Mutating a helical minibinder against KhpA

An arginine sits near the start of a helix in KhpA, an RNA-binding protein from a Thermoleophilia bacterium. Its side chain offers a partner both a positively charged tip and a hydrocarbon stem, and around it lie more basic residues and a patch of leucines, valines and alanines. This was the site for a 75-residue minibinder.

The target sequence: MGERSGQIADYVQYVVEQLVENQDAVNVTEQVEGEDLYVDIEVDQPDRGRVIGKNGRLIRSLRVVVRAAAGRDGSTAHVELVEDDDEPAAQGGDETPAADEAAASEA

The starting binder: GPSPEERREAEELFAEFDRLQDRFERKIERRGFGVEAAVRLLAFVLKVNKYADYGEPEALEALRDNVEELREAAR

Nothing was measured in the lab: every structure and outcome here came from computational prediction. A script chose the mutations, and each mutant was built on and compared with the best design so far, called the baseline.

At the start, the binder's first helix supplied the acids: D18 paired with target R57, D22 and E25 with R60, and E29 with R67. Its second helix laid V35, A38, L42, V45 and L46 along the hydrophobic patch. Mutation positions below always refer to the binder.

The first mutant combined E to D at positions 25 and 29, F to Y at position 33 and L to Y at position 46. For predicted binding, the set was very harmful, and the binder could no longer be placed reliably. The shorter acids may have fallen short of target R60 and R67, or tyrosine may have crowded L19 and L58.

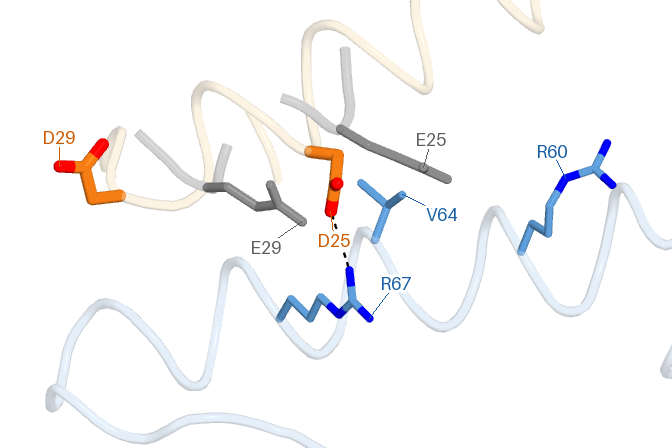
E to D at positions 25 and 29 near target R60, V64 and R67, with old side chains gray, new ones orange and target residues blue. Here and below, any dashes link polar atoms that lie close in one sampled model; only those that persist from model to model count as bonds in the text.

Given F to Y at position 14, F to V at position 17, E to Q at position 25 and L to H at position 41, predicted binding dropped steeply. Both phenylalanines had rested on target R57, E25 had paired with R60, and L41 had touched V64. Losing charge and hydrophobic surface together was a plausible cause, though no trustworthy complex emerged to show it.

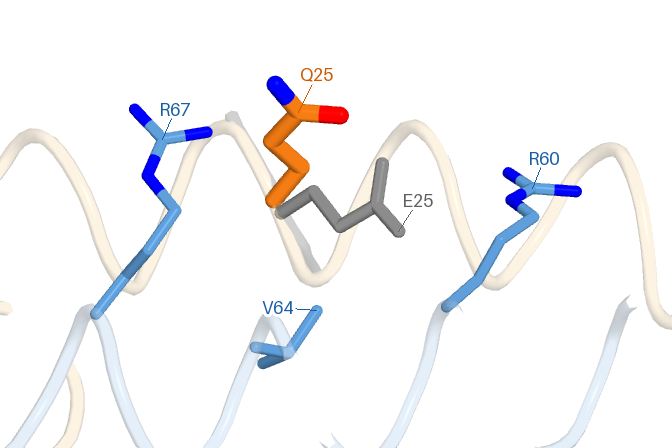
E to Q at position 25, overlaid on the earlier pose, with target R60, V64 and R67.

Introducing R to E at position 31 raised predicted binding, and this mutant became the baseline. Neither residue at this first-helix position made steady contact with KhpA, and binder F14, Q21 and L42 even lost interactions, so the contacts did not explain the gain. A more negative binder may simply have suited a basic site.

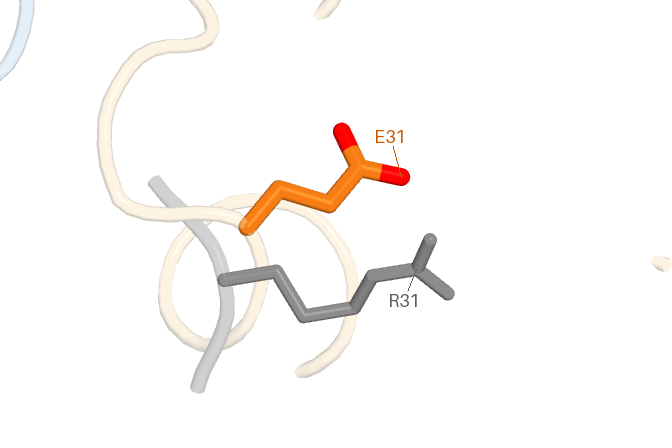
R to E at position 31, with the old binder overlaid on the new pose and no target residue close enough to draw.

For modelled binding, I to M at position 28, V to Y at position 35, V to F at position 39 and V to I at position 45 were together very damaging, leaving the pose uncertain. The original side chains had all fitted against the target helix between R57 and R72. Added bulk may have held the helices apart.

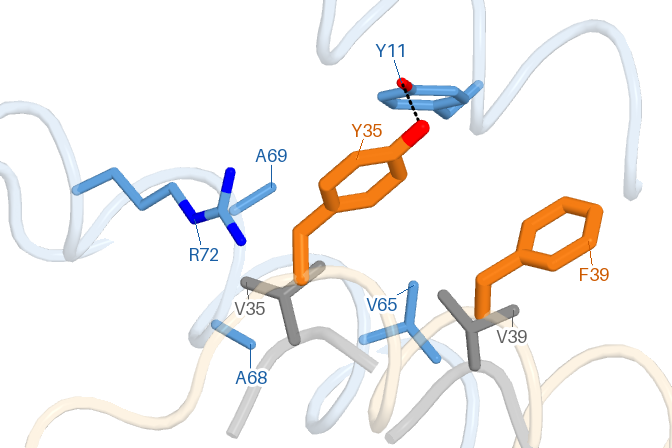
V to Y at position 35 and V to F at position 39, with target Y11, V65, A68, A69 and R72.

With Q to I at position 21, D to E at position 22, F to K at position 33 and V to A at position 48, expected binding fell sharply, and no dependable pose was found. Of the residues replaced, only Q21 had been firmly engaged, hydrogen bonding to the backbone of target R57. Isoleucine's side chain cannot do that, which may have contributed.

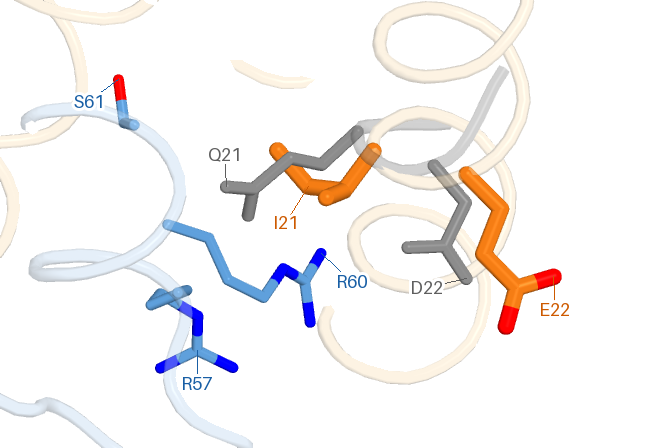
Q to I at position 21 and D to E at position 22, overlaid on the earlier pose, with target R57, R60 and S61.

Introducing F to L at position 14, F to Y at position 24, L to I at position 46 and G to A at position 55 improved predicted binding, and all four were carried forward. Binder I46 touched target L19 as leucine had, L14 only grazed R57, and positions 24 and 55 made no lasting contact. Binder L42 regained its packing against target S61, but nothing singled out a responsible mutation.

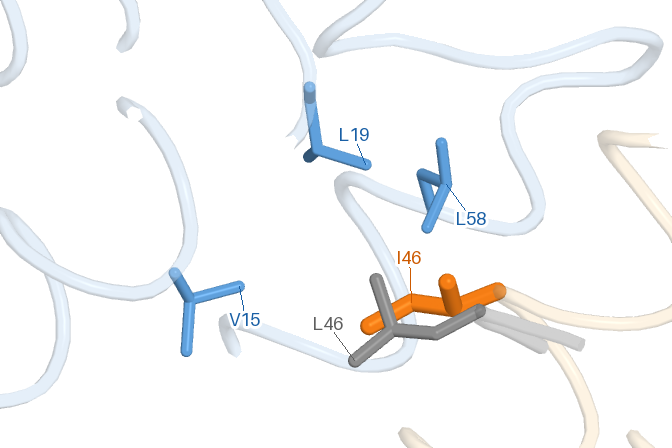
L to I at position 46, with target V15, L19 and L58.

For computed binding, D to E at position 18, Q to W at position 21, V to I at position 39 and N to F at position 49 were highly detrimental, with no reliable placement. Binder D18 and Q21 had formed a polar network with target N55, R57 and R60. A longer acid and a bulky indole could have disrupted its geometry.

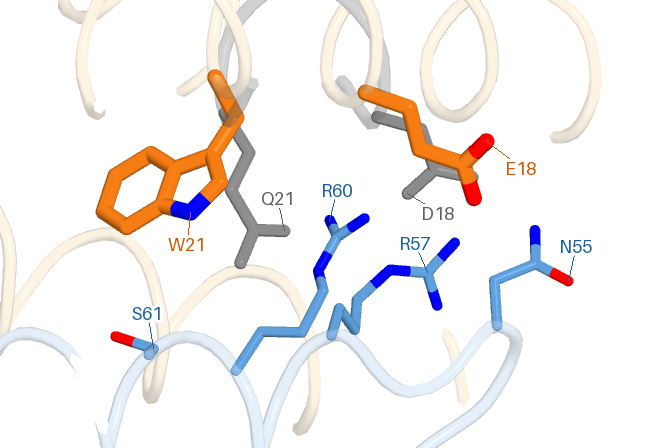
Q to W at position 21 and D to E at position 18, overlaid on the earlier pose, with target N55, R57, R60 and S61.

Given E to Y at position 25 alone, predicted binding dropped far below the baseline. Tyrosine kept the contact with target V64 and added packing and a hydrogen bond at S61, while binder L42 lost its backbone hydrogen bond to that serine. The new contacts apparently could not make up for that disturbance, or for removing a negative charge near target R60.

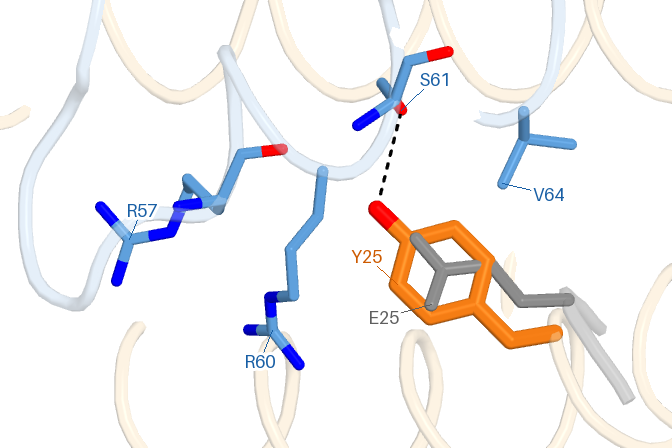
E to Y at position 25, with target R57, R60, S61 and V64.

Introducing D to N at position 18 greatly lowered predicted binding. Aspartate had made a salt bridge with target R57 and a hydrogen bond to N55, whereas asparagine, similar in size but neutral, hardly reached R57. Binder F17 and Q21 also lost interactions with that arginine, suggesting that position 18 helped hold it in place for its neighbours.

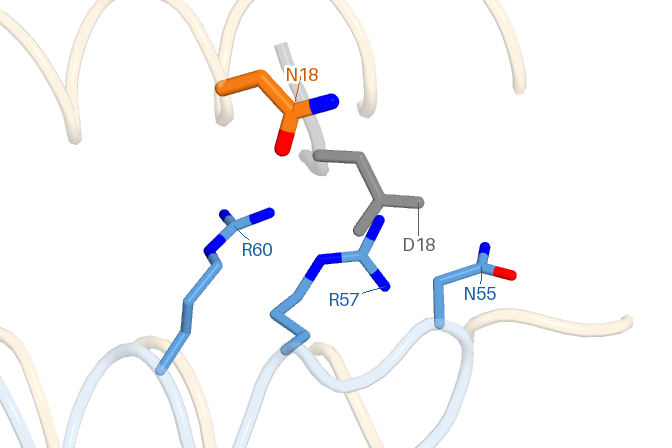
D to N at position 18, with target N55, R57 and R60.

For expected binding, F to L at position 17, Q to K at position 21, E to D at position 25 and L to N at position 41 were very harmful. The complex was too uncertain to read, but lysine would have put a positive charge where glutamine had hydrogen bonded to target R57 and R60, a likely source of repulsion.

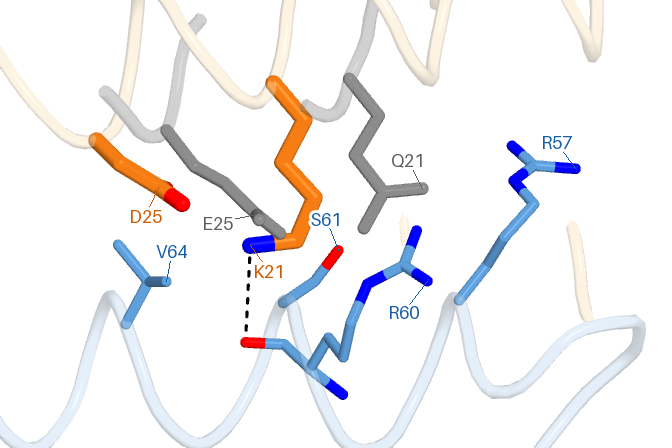
Q to K at position 21 and E to D at position 25, with target R57, R60, S61 and V64.

With E to D at position 29, N to F at position 49 and D to Y at position 53, modelled binding fell a long way. Binder D29 kept the salt bridge to target R67, and F49 spread across G53, K54, R57 and L58. In the binder's loop, however, Y53 merely leaned on target K54, where aspartate had paired with its charge. That loss may have outweighed the extra packing.

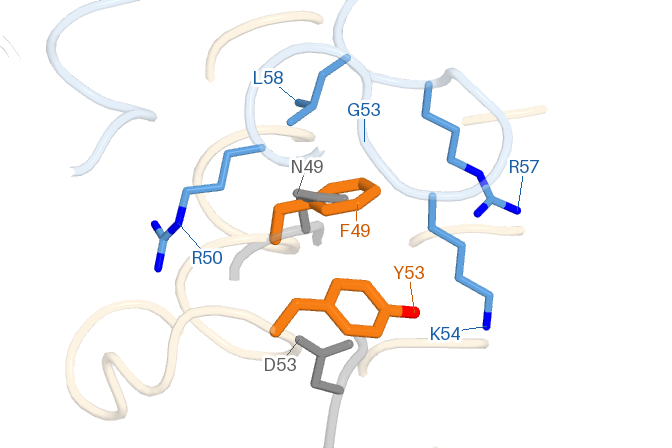
N to F at position 49 and D to Y at position 53, with target R50, G53, K54, R57 and L58.

Introducing V to I at position 35, A to D at position 38, I to T at position 46 and D to E at position 53 severely reduced predicted binding and left no convincing pose. One suspect was position 38, where alanine had nestled against target V64 and V65. Burying an acid between valines costs it its water and offers no partner in return.

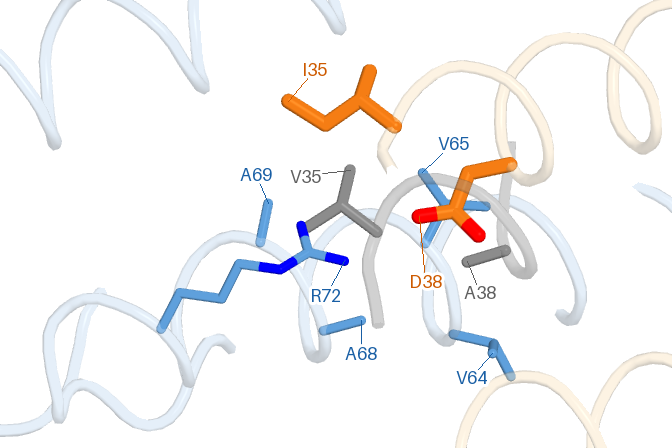
A to D at position 38 and V to I at position 35, with target V64, V65, A68, A69 and R72.

For predicted binding, P to E at position 4, N to D at position 49 and P to G at position 57 were of little consequence, so the baseline stayed. Binder positions 4 and 57 had no steady contact before or after. D49 lay against target L58 as the similarly shaped asparagine had, and binder I46 gained a contact with L58 to no evident benefit.

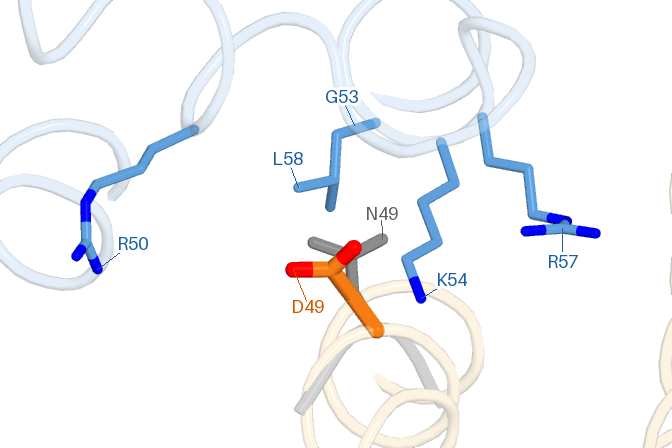
N to D at position 49, with target R50, G53, K54, R57 and L58.

Given L to F at position 14, L to G at position 42 and A to E at position 52, computed binding dropped heavily. Binder L42 had sat at the centre of the patch, among target Y11, V15, S61, L62 and V65. Glycine only brushed Y11, and binder V39 came away from V65. E52 gained a salt bridge to target R57, but that seemingly could not compensate for a hollowed-out core.

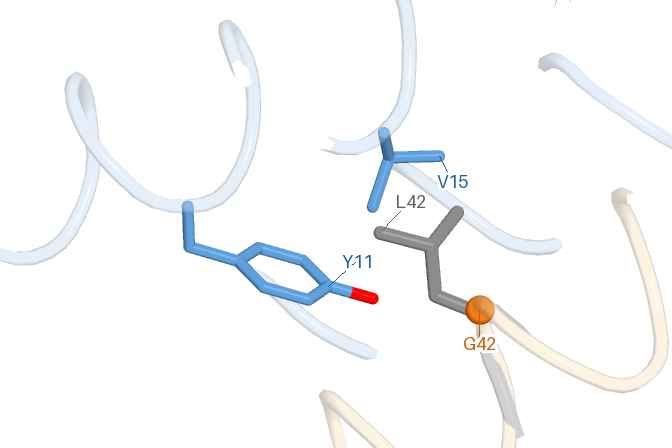
L to G at position 42, with the old binder overlaid on the new pose, near target Y11 and V15.

Introducing F to I at position 17, L to K at position 41 and A to P at position 52 sharply lowered expected binding, and the binder's placement became unreliable. F17 had lain against target R57, and L41 had skimmed S61. Losing the ring, adding a positive charge near arginines or stiffening the loop could each have played a part.

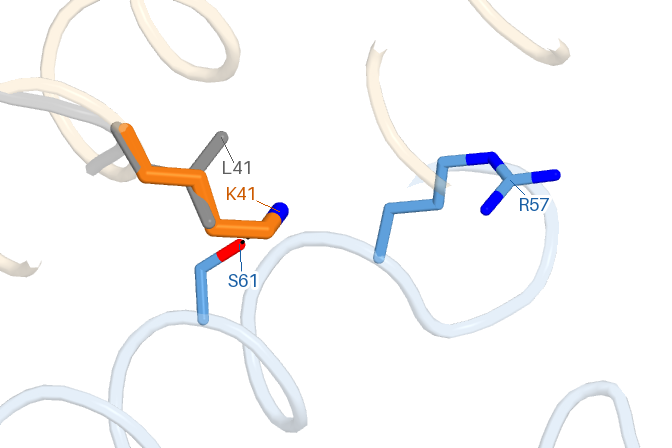
L to K at position 41, with target R57 and S61.

For predicted binding, L to P at position 14, D to Y at position 18 and V to M at position 39 were beneficial, and all three entered the baseline. Y18 packed against target R57 and made a backbone hydrogen bond with it, while binder D22 took over the salt bridge and F17 lost contact. That handover may explain why the acid was dispensable here but not when asparagine replaced it.

On the second helix, the longer M39 kept target V65 and also reached Y11. Binder I46 picked up target L58, and binder Y51 gained a backbone hydrogen bond to K54. P14 made no steady contact, and the credit could not be divided among the three.

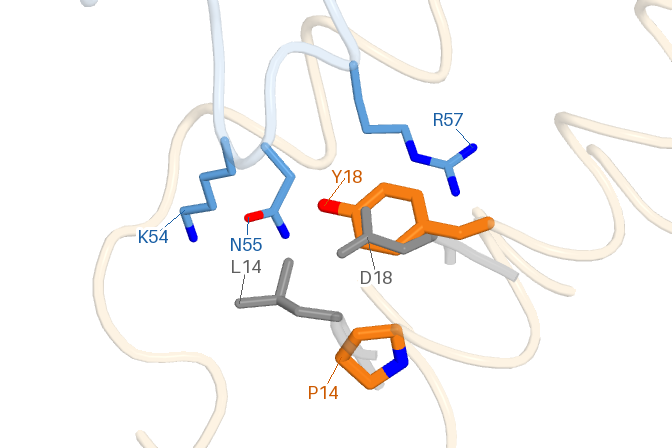
D to Y at position 18 and L to P at position 14, with target K54, N55 and R57.

With Y to D at position 18, M to Q at position 39, N to D at position 49 and A to P at position 52, modelled binding dropped. D18 recovered its salt bridge to target R57, but binder D22 lost its own. Likewise, P52 gained a backbone hydrogen bond to target K54 while binder Y54 lost its bond there. Q39 still touched target Y11 and V65, though with a more polar side chain, and D49 slipped off L58, so poorer hydrophobic packing may have tipped the balance.

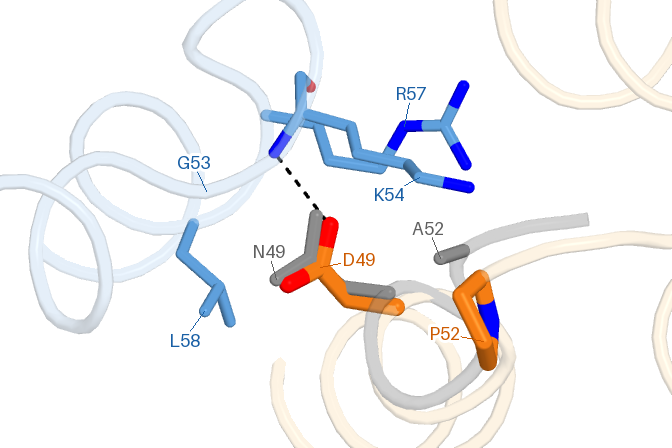
N to D at position 49 and A to P at position 52, with target G53, K54, R57 and L58.

Introducing Y to D at position 18, N to Q at position 49 and E to A at position 61 greatly weakened predicted binding, with no credible pose. The ring against target R57 was gone, and the longer glutamine may have missed the hydrogen bond that N49 had made to the backbone of target K54. The binder's third helix also lost a negative charge.

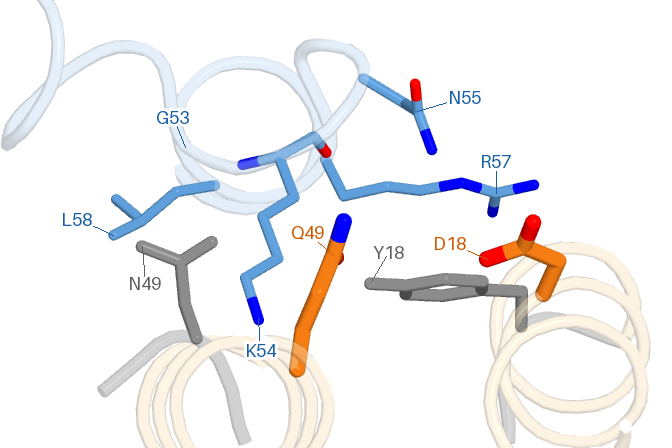
N to Q at position 49 and Y to D at position 18, overlaid on the earlier pose, with target G53, K54, N55, R57 and L58.

For computed binding, M to K at position 39 was very harmful. Lysine still lay against target Y11 and made a backbone hydrogen bond with it, but lost V65. The whole binder shifted, giving up the salt bridge from E29 to target R67 and backbone hydrogen bonds to S61 and K54. The two side chains are similar in length, so the likely problem was a charge on the hydrophobic patch.

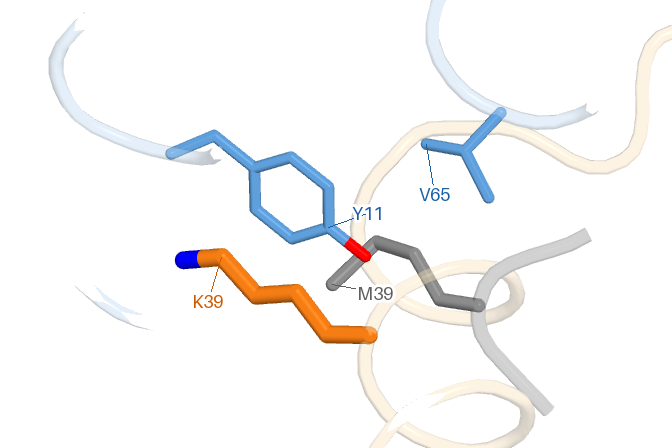
M to K at position 39, with target Y11 and V65.

The best design was the sixteenth mutant, which carried P14, Y18, Y24, E31, M39, I46 and A55. It was predicted to bind far better than the starting binder, with a confidently modelled interface.

Its sequence: GPSPEERREAEELPAEFYRLQDRYERKIEREGFGVEAAMRLLAFVIKVNKYADYAEPEALEALRDNVEELREAAR

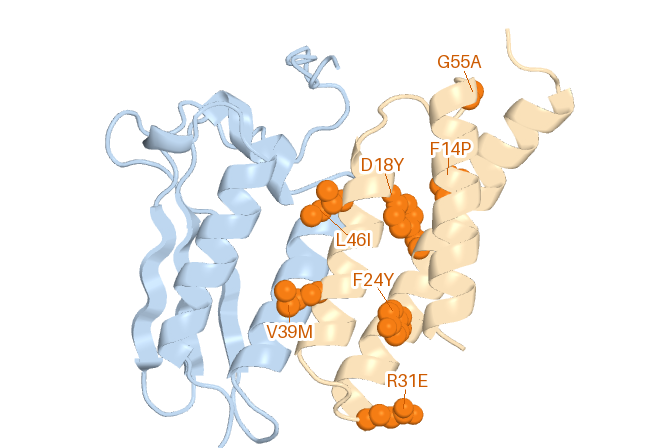
The whole final complex, with the target pale blue, the binder pale orange and side chains that differ from the start as orange spheres.

Overall, the predictions favored a hydrophobic helix on KhpA's nonpolar patch. Binder L42 filled the centre against target V15, L62 and V65, flanked by M39 reaching Y11 and I46 covering L19 and L58. Compact side chains sat at positions 35, 38 and 45. Mutants that enlarged those or stripped position 42 fared badly, though always with other mutations present, while lysine at position 39 was damaging by itself.

Around that core, the predictions favored partners for the basic residues: acids at binder positions 22, 25 and 29 for target R57, R60 and R67, glutamine at 21 for R57, and a small polar residue at 49 beside the K54 loop. Position 18 did best engaging R57, either as aspartate or as tyrosine with D22 supplying the charge. The changes to avoid were adding positive charge at the interface, removing an interface acid with nothing to take its place, and adding bulk on the assumption that more contacts mean a better design.